Interviewer: The target is a DUF1311 domain-containing protein from Acinetobacter: MKNIILLLLCFSSFSANAAINDEFKSSTAIGLKKIESEKNACFKAAKFSGESSDCLNEAIKRKQVLLDALTDIRATQAEGDAKEILGIYNDQHIFNSLKDDCKKLLKISNPNSGFYNQYECELNVQDLYFKYL

The starting design is a 68-residue minibinder: MRLRDLSRRQLRLALAAIDRILAGIYGDEEQPYPDPDSPYAGLSPADKEDVGDVLRDYRDKIREALAR

Co-folded model of the target and the binder:
């Protein structure tokens, strides 16, 4: 089951290969490392779960701005290739939809941990999207 | 895949996109203030720094690839 899903994900990434390169990933890592370091420092200073949830939410907002900017660059770089551009924005839609589905965790979570669980889910989706880029 | 595997056209388009975003954040020589019509003009200082750090680094790599 898990291996079949992973194999299908590998197949789905072939159509966008021209826009994904090692240098792009290396440059992106600069921003990710900084955001993660500051999130972790925020956690160390937090005394309550609400403060920890705020740390996650801030990281989410910063990562989303970066993801949107990087998507714009990928789409512009692919100008003239309508299939590749469509794939880039479709992938963005899929990852943003998965992130939105994290809100469902509020319905099944303890009130004291609901936002924390949602935000952790959202960060995991964003981190997967960054690896996909 | 490596940056050098991209066509020169793709590299120039990426460079233009980066320069447009950075001009929206910081301005440029022709307009030394943020472009108010840019979706990036309203970013917080932290968001501007996040995007700026990444894009300036990537721009340098694109410039190196174009100089080949």
């Amino acid at each position: 089951m898990k291996n079949i899903i992973l194999l299908l994900l590998c197949f789905s990434s072939f159509s966008a290969n021209a826009a994904i390169n090692d240098e792009f990933k290396s440059s992106t890592a600069i921003g990710l490392k900084k955001i993660e370091s500051e999130k972790n420092a925020c956690f160390k200073a937090a005394k309550f779960s609400g403060e920890s949830s705020d740390c996650l939410n801030e990281a989410i907002k910063r990562k989303q701005v970066l993801l949107d900017a990087l998507t714009d660059i990928r789409a512009t770089q692919a100008e003239g290739d309508a299939k590749e551009i469509l794939g880039i924005y479709n992938d963005q839609h899929i990852f943003n939809s998965l992130k939105d589905d994290c809100k469902k965790l509020l319905k099944i979570s303890n009130p004291n941990s609901g936002f924390y669980n949602q935000y952790e889910c959202e960060l995991n989706v964003q981190d997967l999207y960054f690896k996909y880029l | 895949m490596r940056l050098r595997d991209l066509s020169r056209r793709q590299l120039r388009l990426a460079l233009a996109a980066i320069d447009r975003i950075l001009a929206g954040i910081y301005g440029d020589e022709e307009q030394p203030y943020p472009d108010p019509d840019s979706p990036y003009a309203g970013l917080s200082p932290a968001d501007k720094e996040d995007v700026g750090d990444v894009l300036r680094d990537y721009r340098d790599k694109i410039r190196e690839a174009l100089a080949r």

Where do they meet?

Designer: On a mostly helical face of the target. The binder's first helix covers target I73, T76 and Q77, its second runs past target S27, K34, R62 and L66, and its N-terminal loop lies along target N21 to E23. Every structure and binding effect here is a computer's prediction, not a measurement.

Interviewer: Is the candidate L13I+V51A+D57A likely to harm binding?

Designer: Yes, likely severely. No reliable pose emerges. The replacements shorten binder V51, which rests on target A69, remove D57's hydrogen bond to target S27, and reshape L13 beside target T76. Any could be responsible.

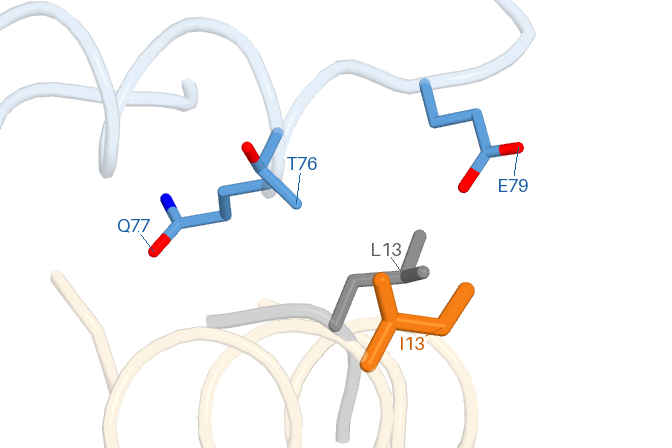
L13I overlaid on the earlier pose near target T76, Q77 and E79, with the old side chain gray, the new orange and target residues blue. Dashes in these pictures mark polar contacts in a single prediction; some don't hold up in repeat predictions, and the text doesn't count them.

Interviewer: Relative to the baseline, our best design so far, would Q10F+I18A+V51M be expected to raise or lower binding?

Designer: Lower it sharply, most likely. Binder F10 finds target A16 and I20, and M51 spreads across target V65, L66 and A69. But A18 loses target I73, the pose shifts, and the N-terminal loop lets go of target D22.

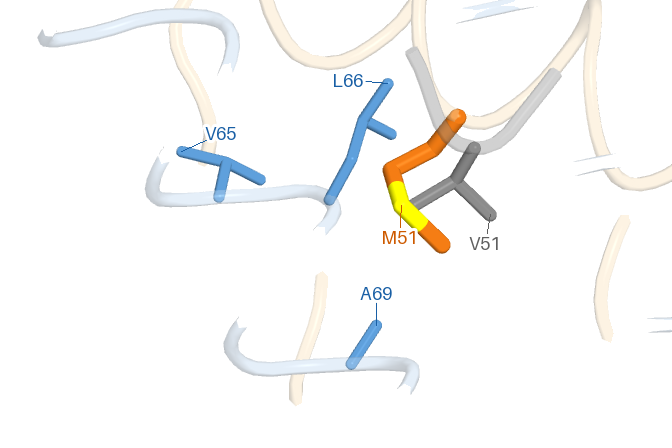
V51M with target V65, L66 and A69, the old binder overlaid on the new pose.

Interviewer: True or false: L13R+Y58F+K61L would boost predicted affinity.

Designer: False; predicted affinity plunges, and the placement becomes uncertain. Phenylalanine lacks the hydroxyl that binder Y58 offers target N21, and leucine cannot make K61's hydrogen bonds to target S26 and S27. Those losses may matter, as may the new charge at 13.

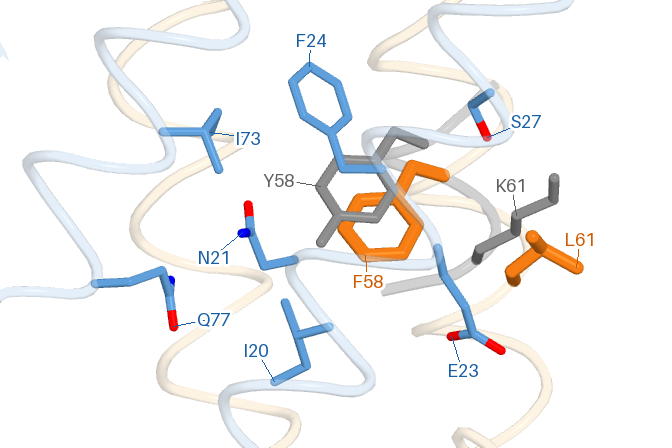
Y58F and K61L near target N21, E23, F24 and S27.

Interviewer: Explain what R9Q+Q10H+L43P does to modelled binding.

Designer: It is predicted to impair it badly, leaving no dependable pose. Binder R9 normally hydrogen-bonds to the backbone of target E79, Q10 only grazes target Q77, and L43 covers target V65. Glutamine may fall short, or proline may distort the loop.

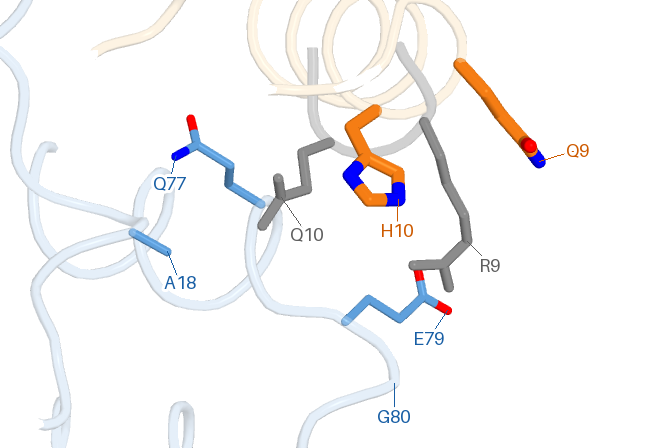
Q10H and R9Q overlaid on the earlier pose near target Q77 and E79.

Interviewer: Does R2Y+L6S+K61R improve computed binding, or is it a liability?

Designer: It's a predicted liability. The binder loses R2's salt bridge to target E23, along with nearby backbone hydrogen bonds, and S6 makes no lasting contact. R61 keeps only target S27, whereas lysine also reaches E23 and S26. New bonds from binder Q10 to target Q77 apparently don't compensate.

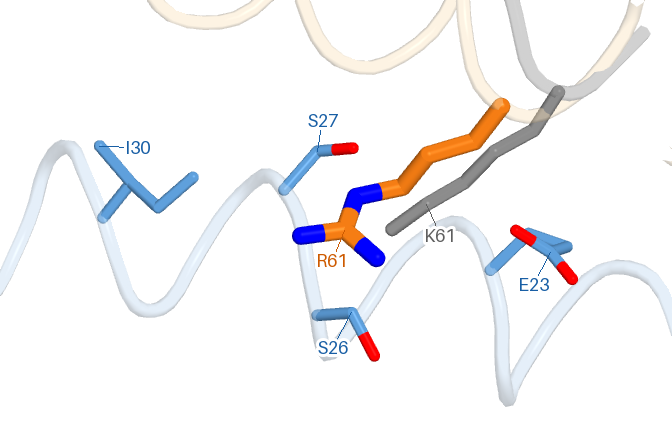
K61R beside target E23, S26, S27 and I30.

Interviewer: Is M1H+R20H+K61T likely to be harmful?

Designer: Yes, likely very harmful, with no convincing pose. Threonine is probably too short for binder K61's hydrogen bonds. However, M1 also changes beside target N21, and R20 at the edge of target T76, so the cause stays open.

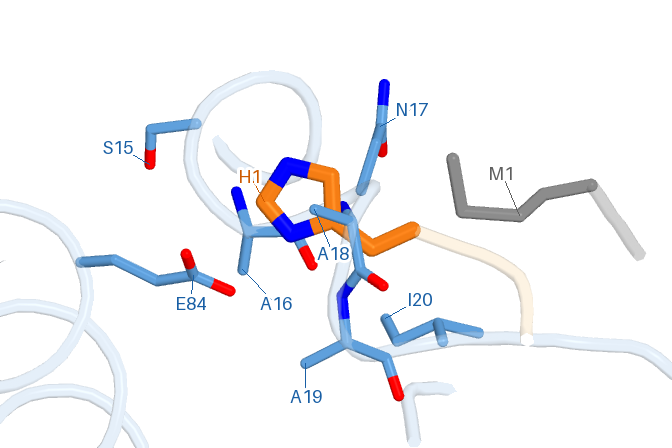
M1H overlaid on the earlier pose near target S15 to I20.

Interviewer: Would D47S+D53L+L55A be expected to raise or lower binding?

Designer: Raise it, most likely, and this becomes the baseline. Binder S47 still sits on target V65, now without a charge against that nonpolar side chain. L53 trades a salt bridge with target K34 for hydrophobic contact with target I30. Both plausibly help. A55 gives up target I73, while binder A46 gains target R62.

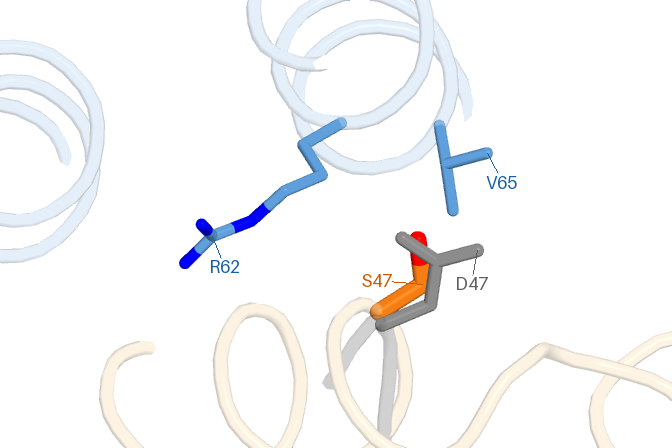
D47S beside target R62 and V65.

Interviewer: True or false: M1S+L3Q+L53I would boost modelled affinity.

Designer: False; predicted affinity stays about level, so the baseline stands. The binder's first three residues come off target N21 to E23, and I53 leans on target K34 instead of I30. Binder L11 gains target I20, which may offset the loss.

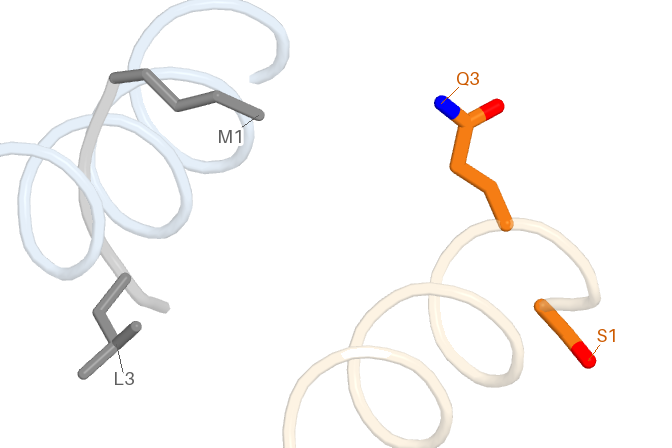
L3Q and M1S, the old binder overlaid on the new pose, with no target residue close enough to draw.

Interviewer: Explain what R2Y+L13F+E49A does.

Designer: It leaves modelled binding essentially unchanged and isn't kept. Binder Y2 lies against target D22 and E23, and F13 against target T76 and E79. The salt bridges from binder R2 to target E23 and from E49 to target K34 both go, suggesting neither is essential.

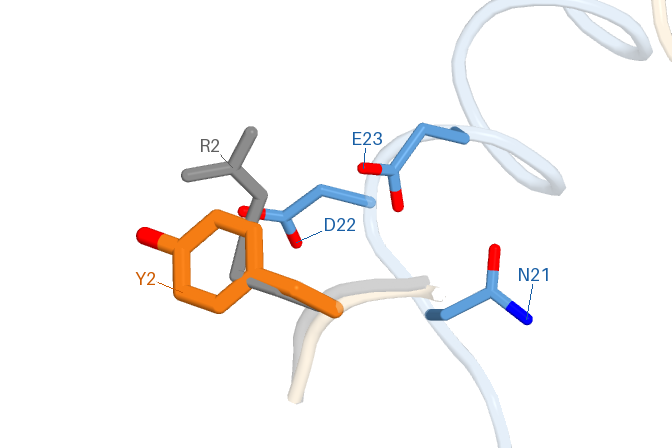
R2Y beside target N21, D22 and E23.

Interviewer: Is R2N+L13Y+Y40W an improvement or a liability?

Designer: Neither; it's predicted to be neutral, so we keep the baseline. Binder N2 only skims the target, and Y13 fits against target T76 and E79, another tolerated ring. W40 still covers target A69 but drops tyrosine's hydrogen bond to target D72.

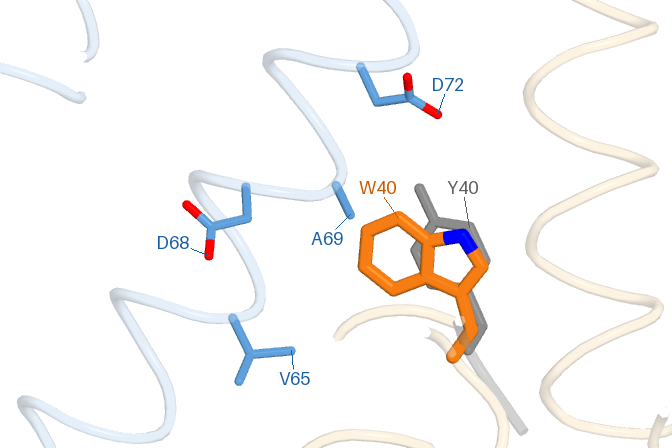
Y40W near target V65, D68, A69 and D72.

Interviewer: Is I18M+A46D+V54N likely to hurt?

Designer: Yes, likely a great deal. The binder adopts another pose, with M18 and N54 on target I108 and D46 off the surface. Binder V54 normally nestles among target S27, T28 and L66, where a polar amide may be costly to bury.

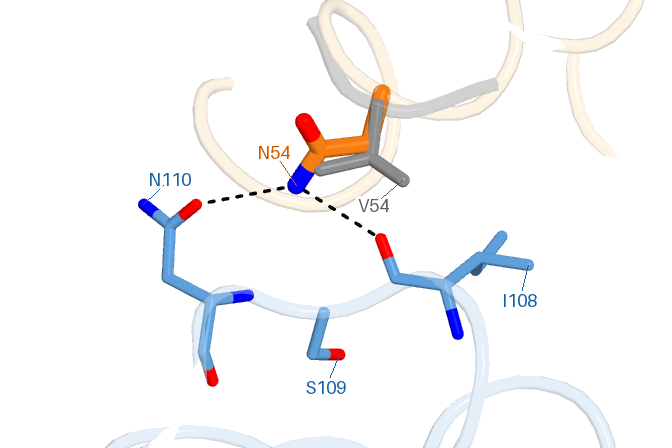
V54N with target I108, S109 and N110, the old binder overlaid on the new pose.

Interviewer: Would L6I+A14S+V51F be predicted to raise or lower binding?

Designer: Lower it, most likely. Binder F51 touches target L66 and A69 just as valine does. But I6 moves to target I20, S14 moves from target Q77 to F24, and the N-terminus releases target D22. The bulkier ring may nudge the binder out of place.

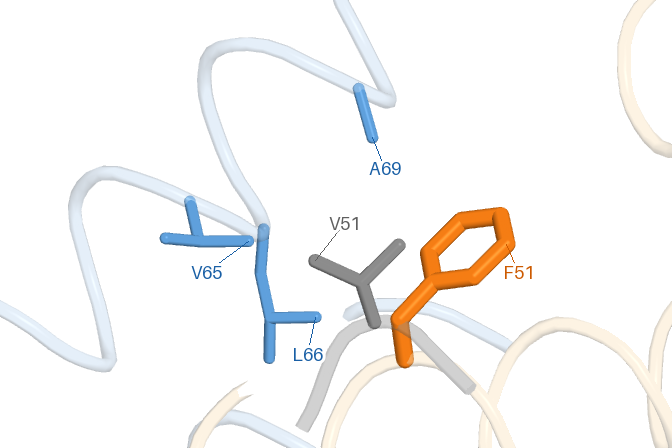
V51F beside target V65, L66 and A69.

Interviewer: True or false: Q10W+A17W+V54I would boost predicted affinity.

Designer: False; computed affinity falls steeply. Binder W10 reaches target E79, W17 adds target D72 to I73 and T76, and I54 keeps valine's neighbors, though A14 loses target Q77. The contacts don't explain so large a drop; crowding is one possibility.

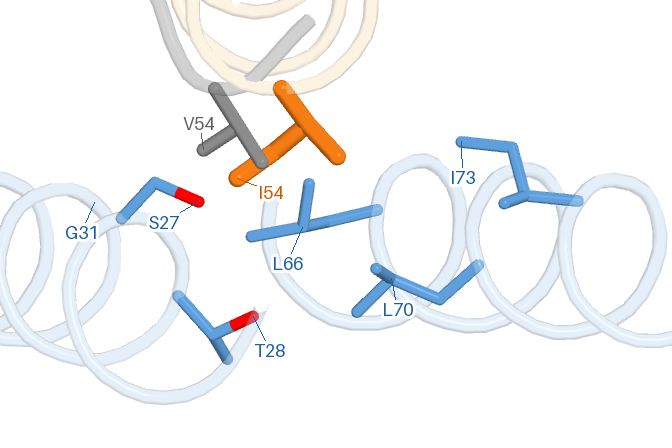
V54I among target S27, T28, G31 and L66.

Interviewer: Explain what D50F+V54L+K61E does.

Designer: It is expected to impair binding greatly, and no trustworthy pose remains. Phenylalanine cannot form binder D50's salt bridges to target K34 and R62, leucine enlarges position 54, and E61 would put a negative charge beside target E23. Each is a plausible cause.

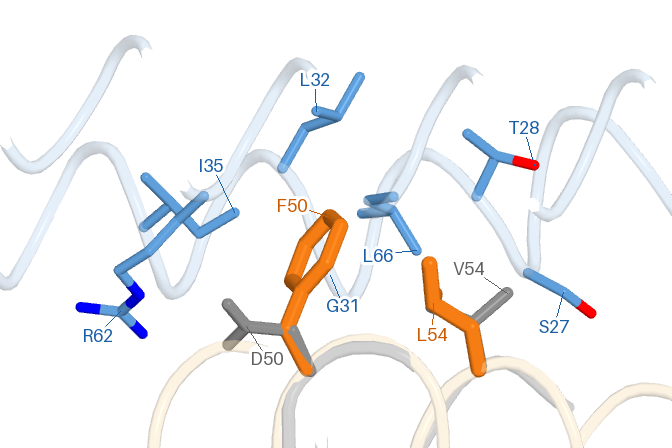
D50F and V54L overlaid on the earlier pose near target S27, I35, R62 and L66.

Interviewer: Does I25M+A46E+E64A improve modelled binding, or is it a liability?

Designer: It improves predicted binding and becomes the baseline. Binder E46 lies against target R62, as alanine did, but brings a complementary charge, although no salt bridge appears. Positions 25 and 64 stay off the target. Binder L13 gains target T76, and Y58 gains target I73 and a backbone hydrogen bond involving S27. Those gains also appear in neutral candidates, so the cause is unclear.

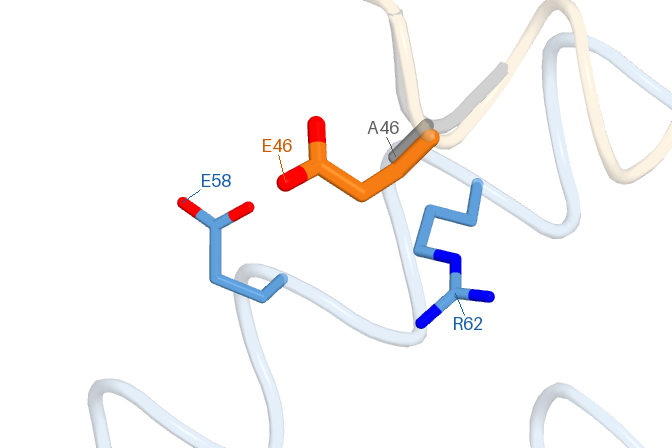
A46E near target E58 and R62.

Interviewer: Is L53Q+V54G+Y58H likely to be harmful?

Designer: Yes, likely by a wide margin. Binder Q53 leaves target I30, and G54 and H58 end up near target I108 in a different pose. Removing valine's side chain and shrinking the tyrosine, which spans target F24 and I73, probably undermines the central packing.

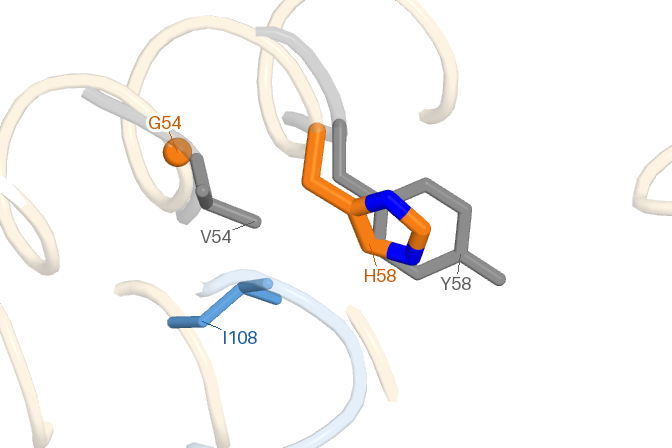
Y58H and V54G near target I108, the old binder overlaid on the new pose.

Interviewer: Which design is best overall?

Designer: The one combining D47S+D53L+L55A with I25M+A46E+E64A. Its interface is confidently modelled, and its predicted binding is far better than the start's: MRLRDLSRRQLRLALAAIDRILAGMYGDEEQPYPDPDSPYAGLSPESKEDVGLVARDYRDKIRAALAR

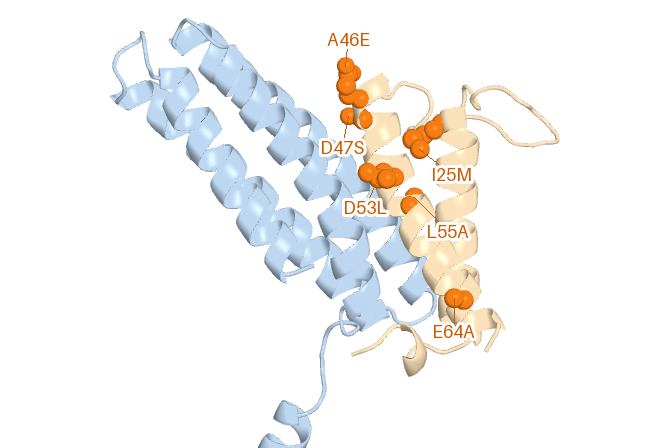
The final complex, with the target pale blue, the binder pale orange and side chains that differ from the start as orange spheres.

Interviewer: So what does this target want from a binder?

Designer: Replacements come in groups, so single-position lessons are inferences. The predictions favor a compact nonpolar center on the binder: V51 on target A69, V54 on target L66, and A17, I18 and I21 over target I73. Around it they favor Y58 for both ring and hydroxyl, D57 and K61 hydrogen-bonding to target S27, and acidic D50 between target K34 and R62.

The better designs also have a small uncharged residue at binder 47, a hydrophobic one at 53 and, in the best, glutamate at 46. Binder positions 1 to 3, 13, 40 and 49 accept some variation. The predictions argue against bulk at binder 17, and above all against replacing V51, V54, Y58 or K61: every candidate that alters one is expected to bind worse, even when it adds contacts.